User: How can a small helical binder cover a site where exposed leucines and a phenylalanine lie among serines, an aspartate and several positive charges? The target is an anti-sigma factor antagonist from Zooshikella.

Target sequence: MFIEGNFPSSLCITYKFNDQDVIAFKSDLDIKTVQAAHPLIERVIEEADSNVLVDMSAVNFIDSSGITALLYLYKRLIKANRTLSLIGVKEQPLHLLHLFGVNQVLTFYDSLDTCIQALSSPVNQV

Starting minibinder: NEDDEEEREKKILIVMIIRLFKRLFKGLSEEQIEIIKEQLKGMTKEELEFNRKLLKKILKDDN

Predicted complex (target, then binder):
């Protein structure tokens, strides 16, 4: 599903990839981006029913508002039996998310490819 | 004056937000609290209100 709204797509976009909803942030994940992306986040929660991937590969900075937004999204999704995974977390965002223990709650993948390989593996995992 | 009153309101909002973070993240260190405080000091009153409301939404479901 491709969702667009009245916010600049230079901050984030959404699309479908391998039956997952992807939210790809293109800028710092700070209070300004969180506020601008909030309507899109709400639409992904309410108007889609698949698991969600947040692509952070273009994100070089996150603040406490960004962490709050990720936890908000997570909390809303688990109430609907949907999952949230983060893609391409690196450098400052990786450090800050680890400092606040978010890596103990959310699953991190290095790339979309590694995420899809993990979910599509033919090996029986018990 | 009006500038001083807005700064007082922002300080109150920052205190409220820190309390909400302490409820969300058990056992925050002084380092973690300082990181949050410094980030909040750079925000406008409207940005702080948005932050506070979002945190309250997260915590509302933890009853």
């Amino acid at each position: 599903m491709f969702i667009e709204g009245n916010f600049p797509s230079s901050l984030c976009i959404t699309y479908k990839f391998n039956d997952q909803d992807v939210i790809a942030f293109k800028s710092d994940l700070d209070i300004k981006t969180v506020q601008a992306a909030h309507p899109l986040i709400e639409r992904v929660i309410e108007e889609a029913d698949s698991n969600v991937l947040v692509d952070m590969s273009a994100v070089n900075f996150i603040d406490s508002s960004g962490i709050t937004a990720l936890l908000y999204l997570y909390k809303r999704l688990i109430k609907a039996n949907r999952t949230l995974s983060l893609i391409g977390v690196k450098e400052q965002p990786l450090h800050l998310l680890h400092l606040f223990g978010v890596n103990q709650v959310l699953t991190f993948y290095d790339s979309l490819d590694t995420c899809i390989q993990a979910l599509s593996s033919p090996v029986n995992q018990v | 004056n009006e500038d001083d009153e807005e700064e007082r309101e922002k300080k109150i909002l920052i205190v409220m937000i820190i309390r909400l973070f302490k409820r969300l993240f058990k056992g925050l260190s002084e380092e973690q609290i300082e990181i949050i405080k410094e980030q909040l000091k750079g925000m406008t009153k409207e940005e702080l209100e948005f932050n506070r409301k979002l945190l309250k939404k997260i915590l509302k479901d933890d009853n």

Expert: It has to bury nonpolar surface without stranding polar groups. Every structure and binding outcome here is a computer prediction, not a measurement.

User: Is binding gained or reduced with Glu47Arg in the binder?

Expert: Reduced, the prediction says. Glu47, in the third helix, packs against target Ile31 and forms a salt bridge with target Lys32. Arginine adds a hydrogen bond to target Gln35 but brings positive charge near Lys32, and repulsion probably outweighs the gain.

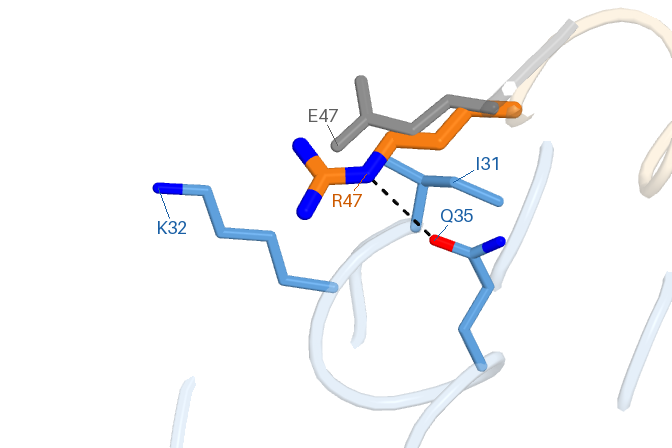
Glu47Arg, with the old side chain gray, the new one orange, and target Ile31, Lys32 and Gln35 blue. Each close-up shows one of several predicted models, with close polar atoms joined by dashes; only those that persist from model to model count as bonds in the text.

User: Does Leu24Glu make this a weaker binder?

Expert: Yes, it is predicted to be weaker. The first-helix leucine rests on target Leu71, while glutamate trades that contact for a salt bridge with target Lys75. A charge seems a poor fit beside this nonpolar patch.

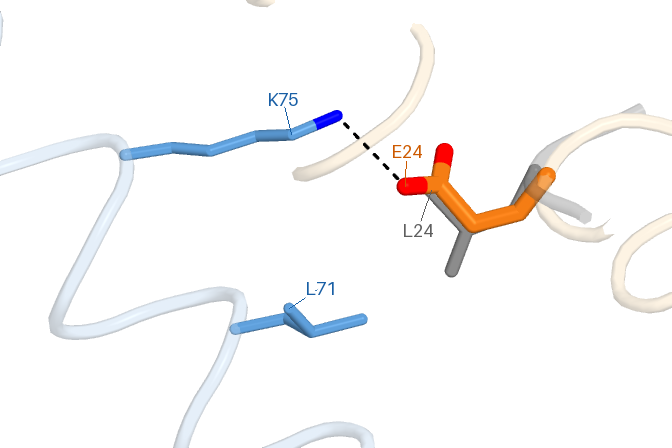
Leu24Glu with target Leu71 and Lys75.

User: Does Phe25Ala + Gln39Val + Met43Ala retain less affinity than the running best?

Expert: Yes, far less is predicted, and no reliable bound arrangement emerges. Originally, loop residue Phe25 covers target Leu71 and Phe100, Gln39 hydrogen-bonds to target Ser64, and Met43 touches target Ile31. Smaller, nonpolar replacements could undermine all these contacts, but none can be blamed individually.

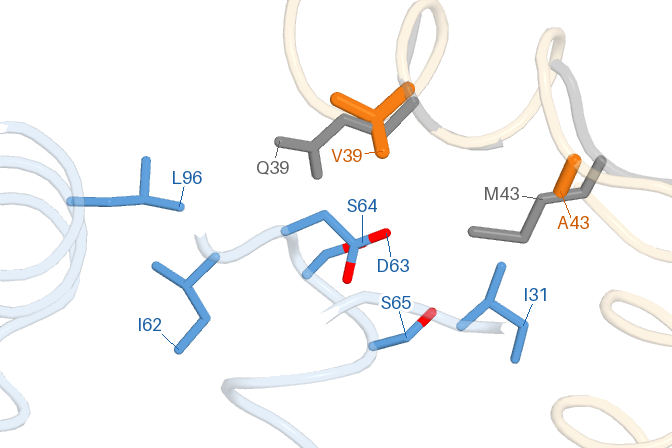
Gln39Val and Met43Ala laid onto the earlier design's pose, near target Ile31, Asp63, Ser64 and Ser65.

User: Is Gln39Asp likely to be harmful to binding?

Expert: No, it is predicted to be beneficial and becomes the running best. This second-helix position keeps its hydrogen bonds to the side chain and backbone of target Ser64. Binder Glu31 gains contact with target Leu99, while binder Ile36 leaves Ser64. Aspartate may be a better hydrogen-bond acceptor here, enough to offset the like charge of nearby target Asp63.

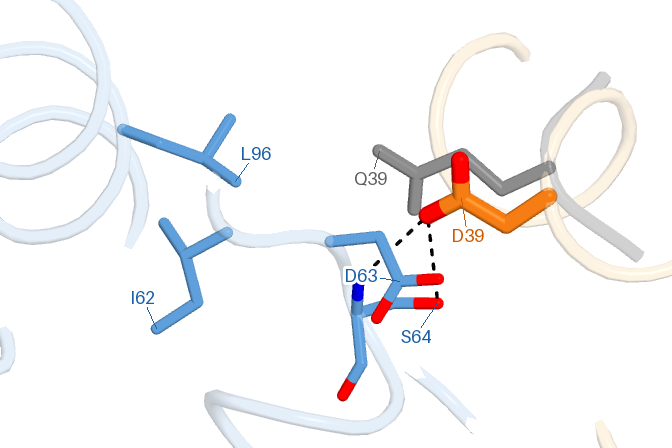
Gln39Asp with target Asp63 and Ser64.

User: What's the binding verdict on Leu24Gln + Ile35Lys + Asp61Gly?

Expert: Unfavorable: much weaker predicted binding. Gln24 still meets target Leu71 and Lys35 still meets target Leu96, but both put polar groups against nonpolar surface. Gly61 nearly loses the aspartate's contact with target Lys79 and may loosen the helix. Any of these could contribute.

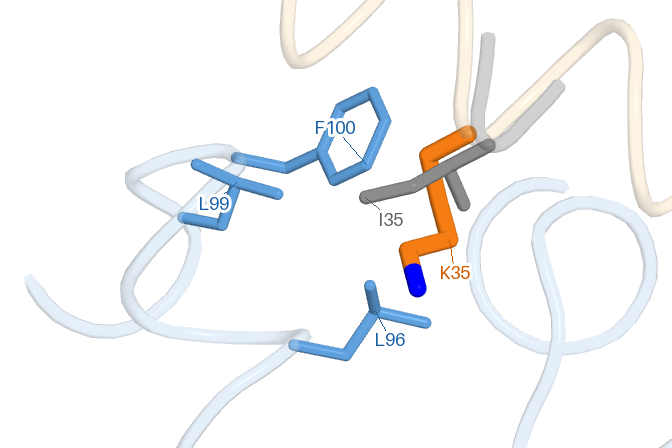
Ile35Lys with target Leu96, Leu99 and Phe100.

User: Does Asn51Ile + Asp61Leu + Asp62Ser bring about stronger binding than the running best?

Expert: Yes, stronger binding is predicted, and these third-helix substitutions carry forward alongside Asp39. Ile51 exchanges a hydrogen bond to target Ser65 for packing on Ser65 and Ile31. Leu61 extends from target Lys79 to Tyr72, Lys75 and Arg76, while Ser62 gives up a salt bridge and only grazes Lys75. Broader packing plausibly helps, since lysine and arginine have long hydrocarbon stems, but the credit belongs to the set.

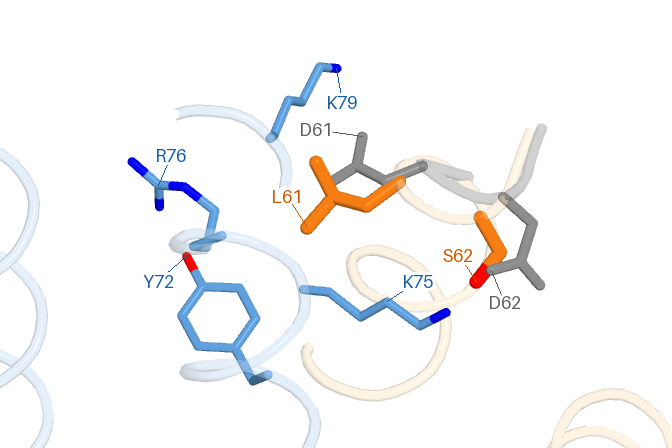
Asp61Leu and Asp62Ser with target Tyr72, Lys75, Arg76 and Lys79.

User: Is binding gained or reduced with Met43Tyr?

Expert: Neither; predicted binding is about the same, so Met43 stays. Tyrosine keeps this loop's contact with target Ile31 and adds hydrogen bonds to target Asp63 and Ser65. These may merely replace bonds to water.

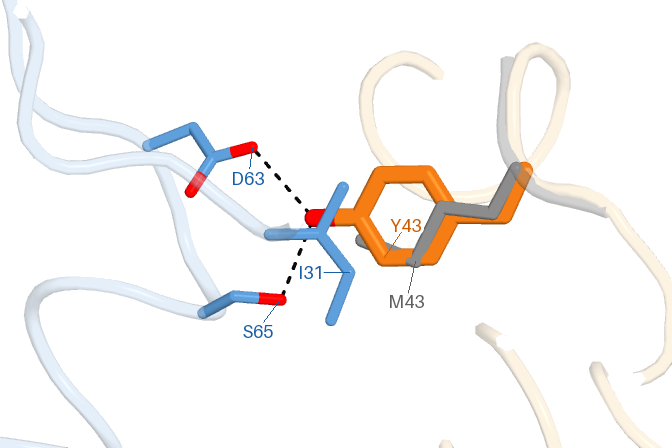
Met43Tyr with target Ile31, Asp63 and Ser65.

User: Does Phe25Tyr make this a weaker binder?

Expert: Yes, weaker in the model. The ring still lies against target Leu71 and Phe100, but binder Leu24 and Leu28 lose their respective contacts with those residues. The added hydroxyl may unsettle this nonpolar cluster.

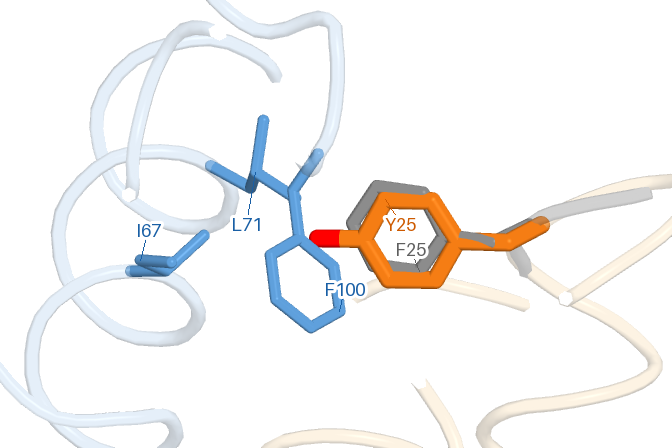
Phe25Tyr with target Ile67, Leu71 and Phe100.

User: Does Glu47Gly retain less affinity than the running best?

Expert: No, it is expected to retain about the same, and is not kept. Glycine loses the salt bridge to target Lys32 and hardly reaches target Ile31 and Gln35. That suggests arginine's penalty comes from what it introduces, with the lost bridge mattering little.

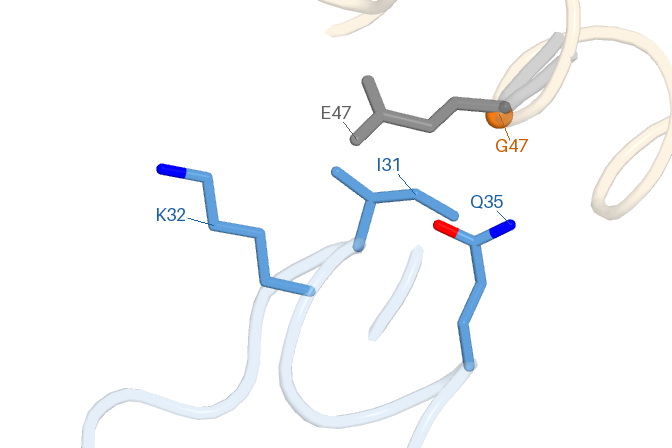
Glu47Gly with target Ile31, Lys32 and Gln35.

User: Is Asp39Ile + Ile51His + Leu61Glu likely to be harmful?

Expert: Yes, it is predicted to be very harmful. Ile39 cannot make aspartate's hydrogen bonds to target Ser64. His51 bonds to Ser64 and the Ser65 backbone but leaves target Ile31. Glu61 forms a salt bridge with target Lys79 but lets go of Tyr72 and Lys75. The new polar contacts apparently cannot repay the combined losses, even with added packing by binder Phe21 and Leu54.

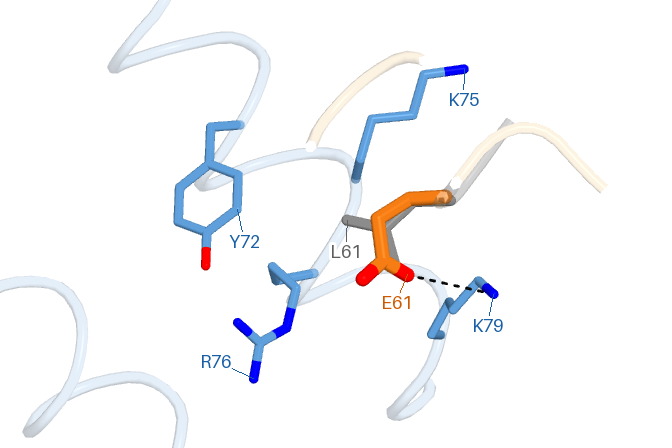
Leu61Glu with target Tyr72, Lys75, Arg76 and Lys79.

User: What's the binding verdict on Arg52Leu?

Expert: Indifferent: no real predicted change, so Arg52 remains. Neither side chain at this third-helix position keeps a lasting contact with the target, which probably explains why.

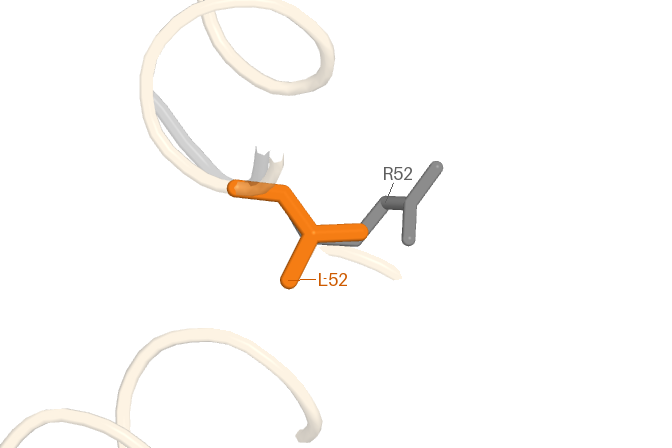
Arg52Leu, with no target residue close enough to be drawn.

User: Does Ile18Phe bring about stronger binding than the running best?

Expert: No; modelled binding roughly matches it, and Ile18 stays. Neither residue at this first-helix position consistently touches the target. Binder Leu28 slips off target Phe100 at no evident cost.

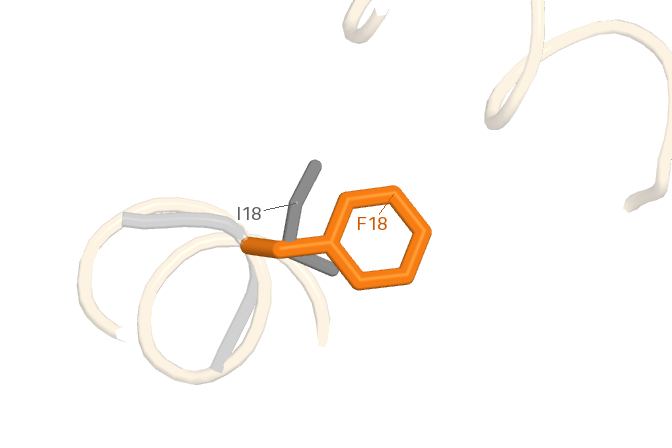
Ile18Phe, with no target residue near enough to show.

User: Is binding gained or reduced with Leu54Trp?

Expert: Reduced, as modelled. Leucine sits against target Thr68 and Tyr72, and tryptophan also reaches target Val34, His38 and Ala69. Touching more residues need not mean fitting better, and the large ring may crowd this space.

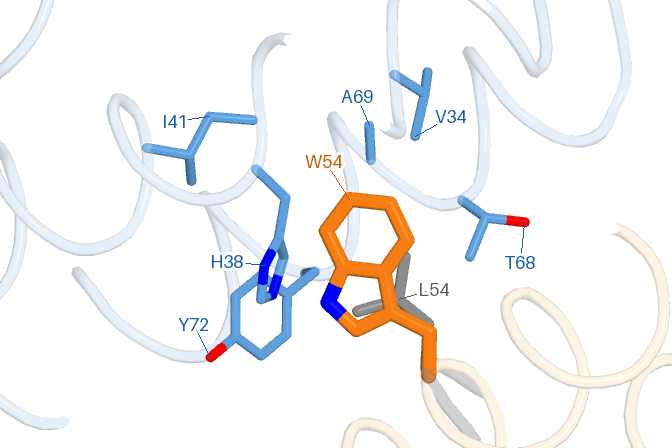
Leu54Trp with target Val34, His38, Thr68, Ala69 and Tyr72.

User: Does Lys57Glu make this a weaker binder?

Expert: No, predicted binding is essentially unchanged, and Lys57 is kept. Both side chains lean on target Tyr72, suggesting that the stem matters more than the charge. Binder Leu24 loses contact with target Leu71, so that loss alone probably doesn't explain the earlier setbacks involving it.

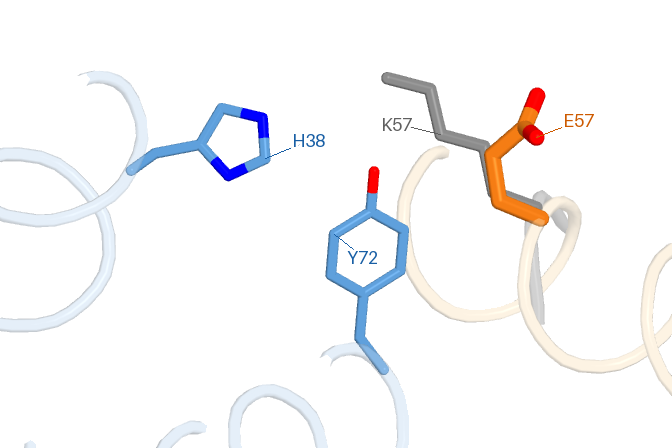
Lys57Glu with target His38 and Tyr72.

User: Does Glu47Gln retain less affinity than the running best?

Expert: No, its computed affinity is similar, so Glu47 stays. Glutamine preserves the packing on target Ile31 without the salt bridge to Lys32. As with glycine, the bridge looks dispensable.

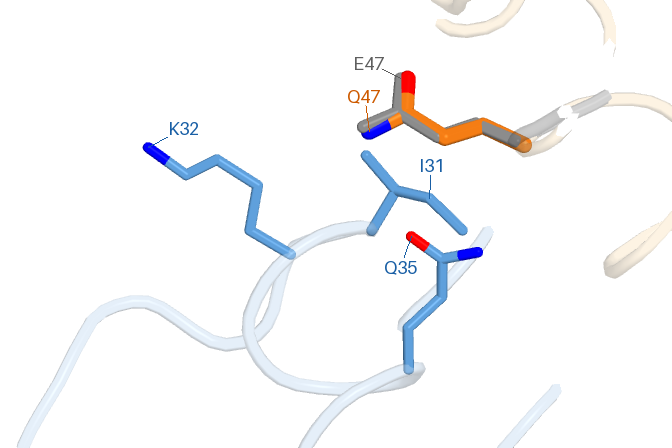
Glu47Gln with target Ile31, Lys32 and Gln35.

User: Is Gln32Arg likely to be harmful?

Expert: No, it is predicted to be neutral and is not adopted. In the second helix, glutamine hydrogen-bonds to the backbone of target Leu99 and packs on Phe100. Arginine drops the bond but packs on both, perhaps compensating, while binder Leu28 leaves Phe100.

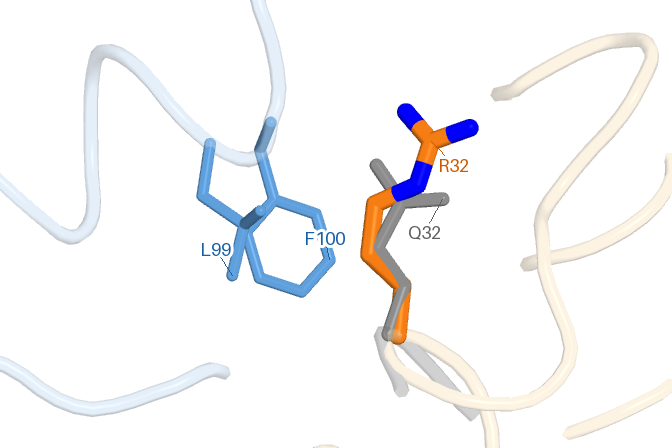
Gln32Arg with target Leu99 and Phe100.

User: Which candidate is best overall?

Expert: The one carrying Gln39Asp + Asn51Ile + Asp61Leu + Asp62Ser, which has a confidently modelled interface and is predicted to bind better than the start.

Final minibinder: NEDDEEEREKKILIVMIIRLFKRLFKGLSEEQIEIIKEDLKGMTKEELEFIRKLLKKILKLSN

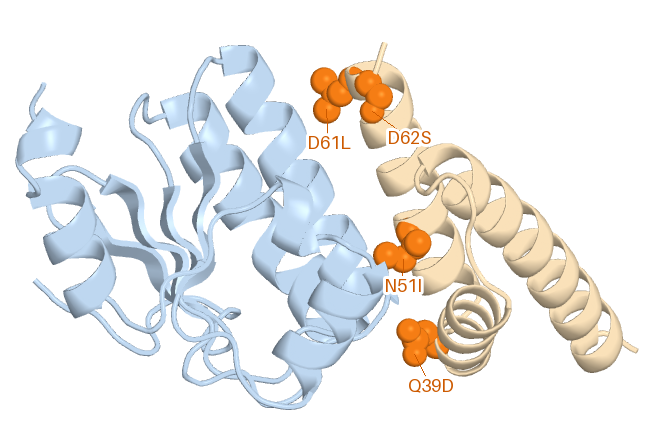
The final complex, with the target pale blue, the binder pale orange, and side chains that differ from the start as orange spheres.

User: What does this target want from a binder?

Expert: The predictions favor nonpolar side chains at binder positions 24, 25, 28, 35 and 36, covering target Leu71, Leu96 and Phe100, and aspartate at 39 to hydrogen-bond with target Ser64. Along the third helix, they favor leucine over tryptophan at 54, and Ile51 and Leu61, introduced together with Ser62, for packing on target Ile31 and the stretch from Tyr72 to Lys79. Binder Phe50, Leu55 and Ile58 also line the interface, though their contribution is untested.

Binder positions 18, 32, 43, 52 and 57 tolerate the replacements tried, and 47 needs no salt bridge. The predictions argue against positive charge facing target Lys32, glutamate at 24, a hydroxyl on the ring at 25, and giving up nonpolar packing for a salt bridge.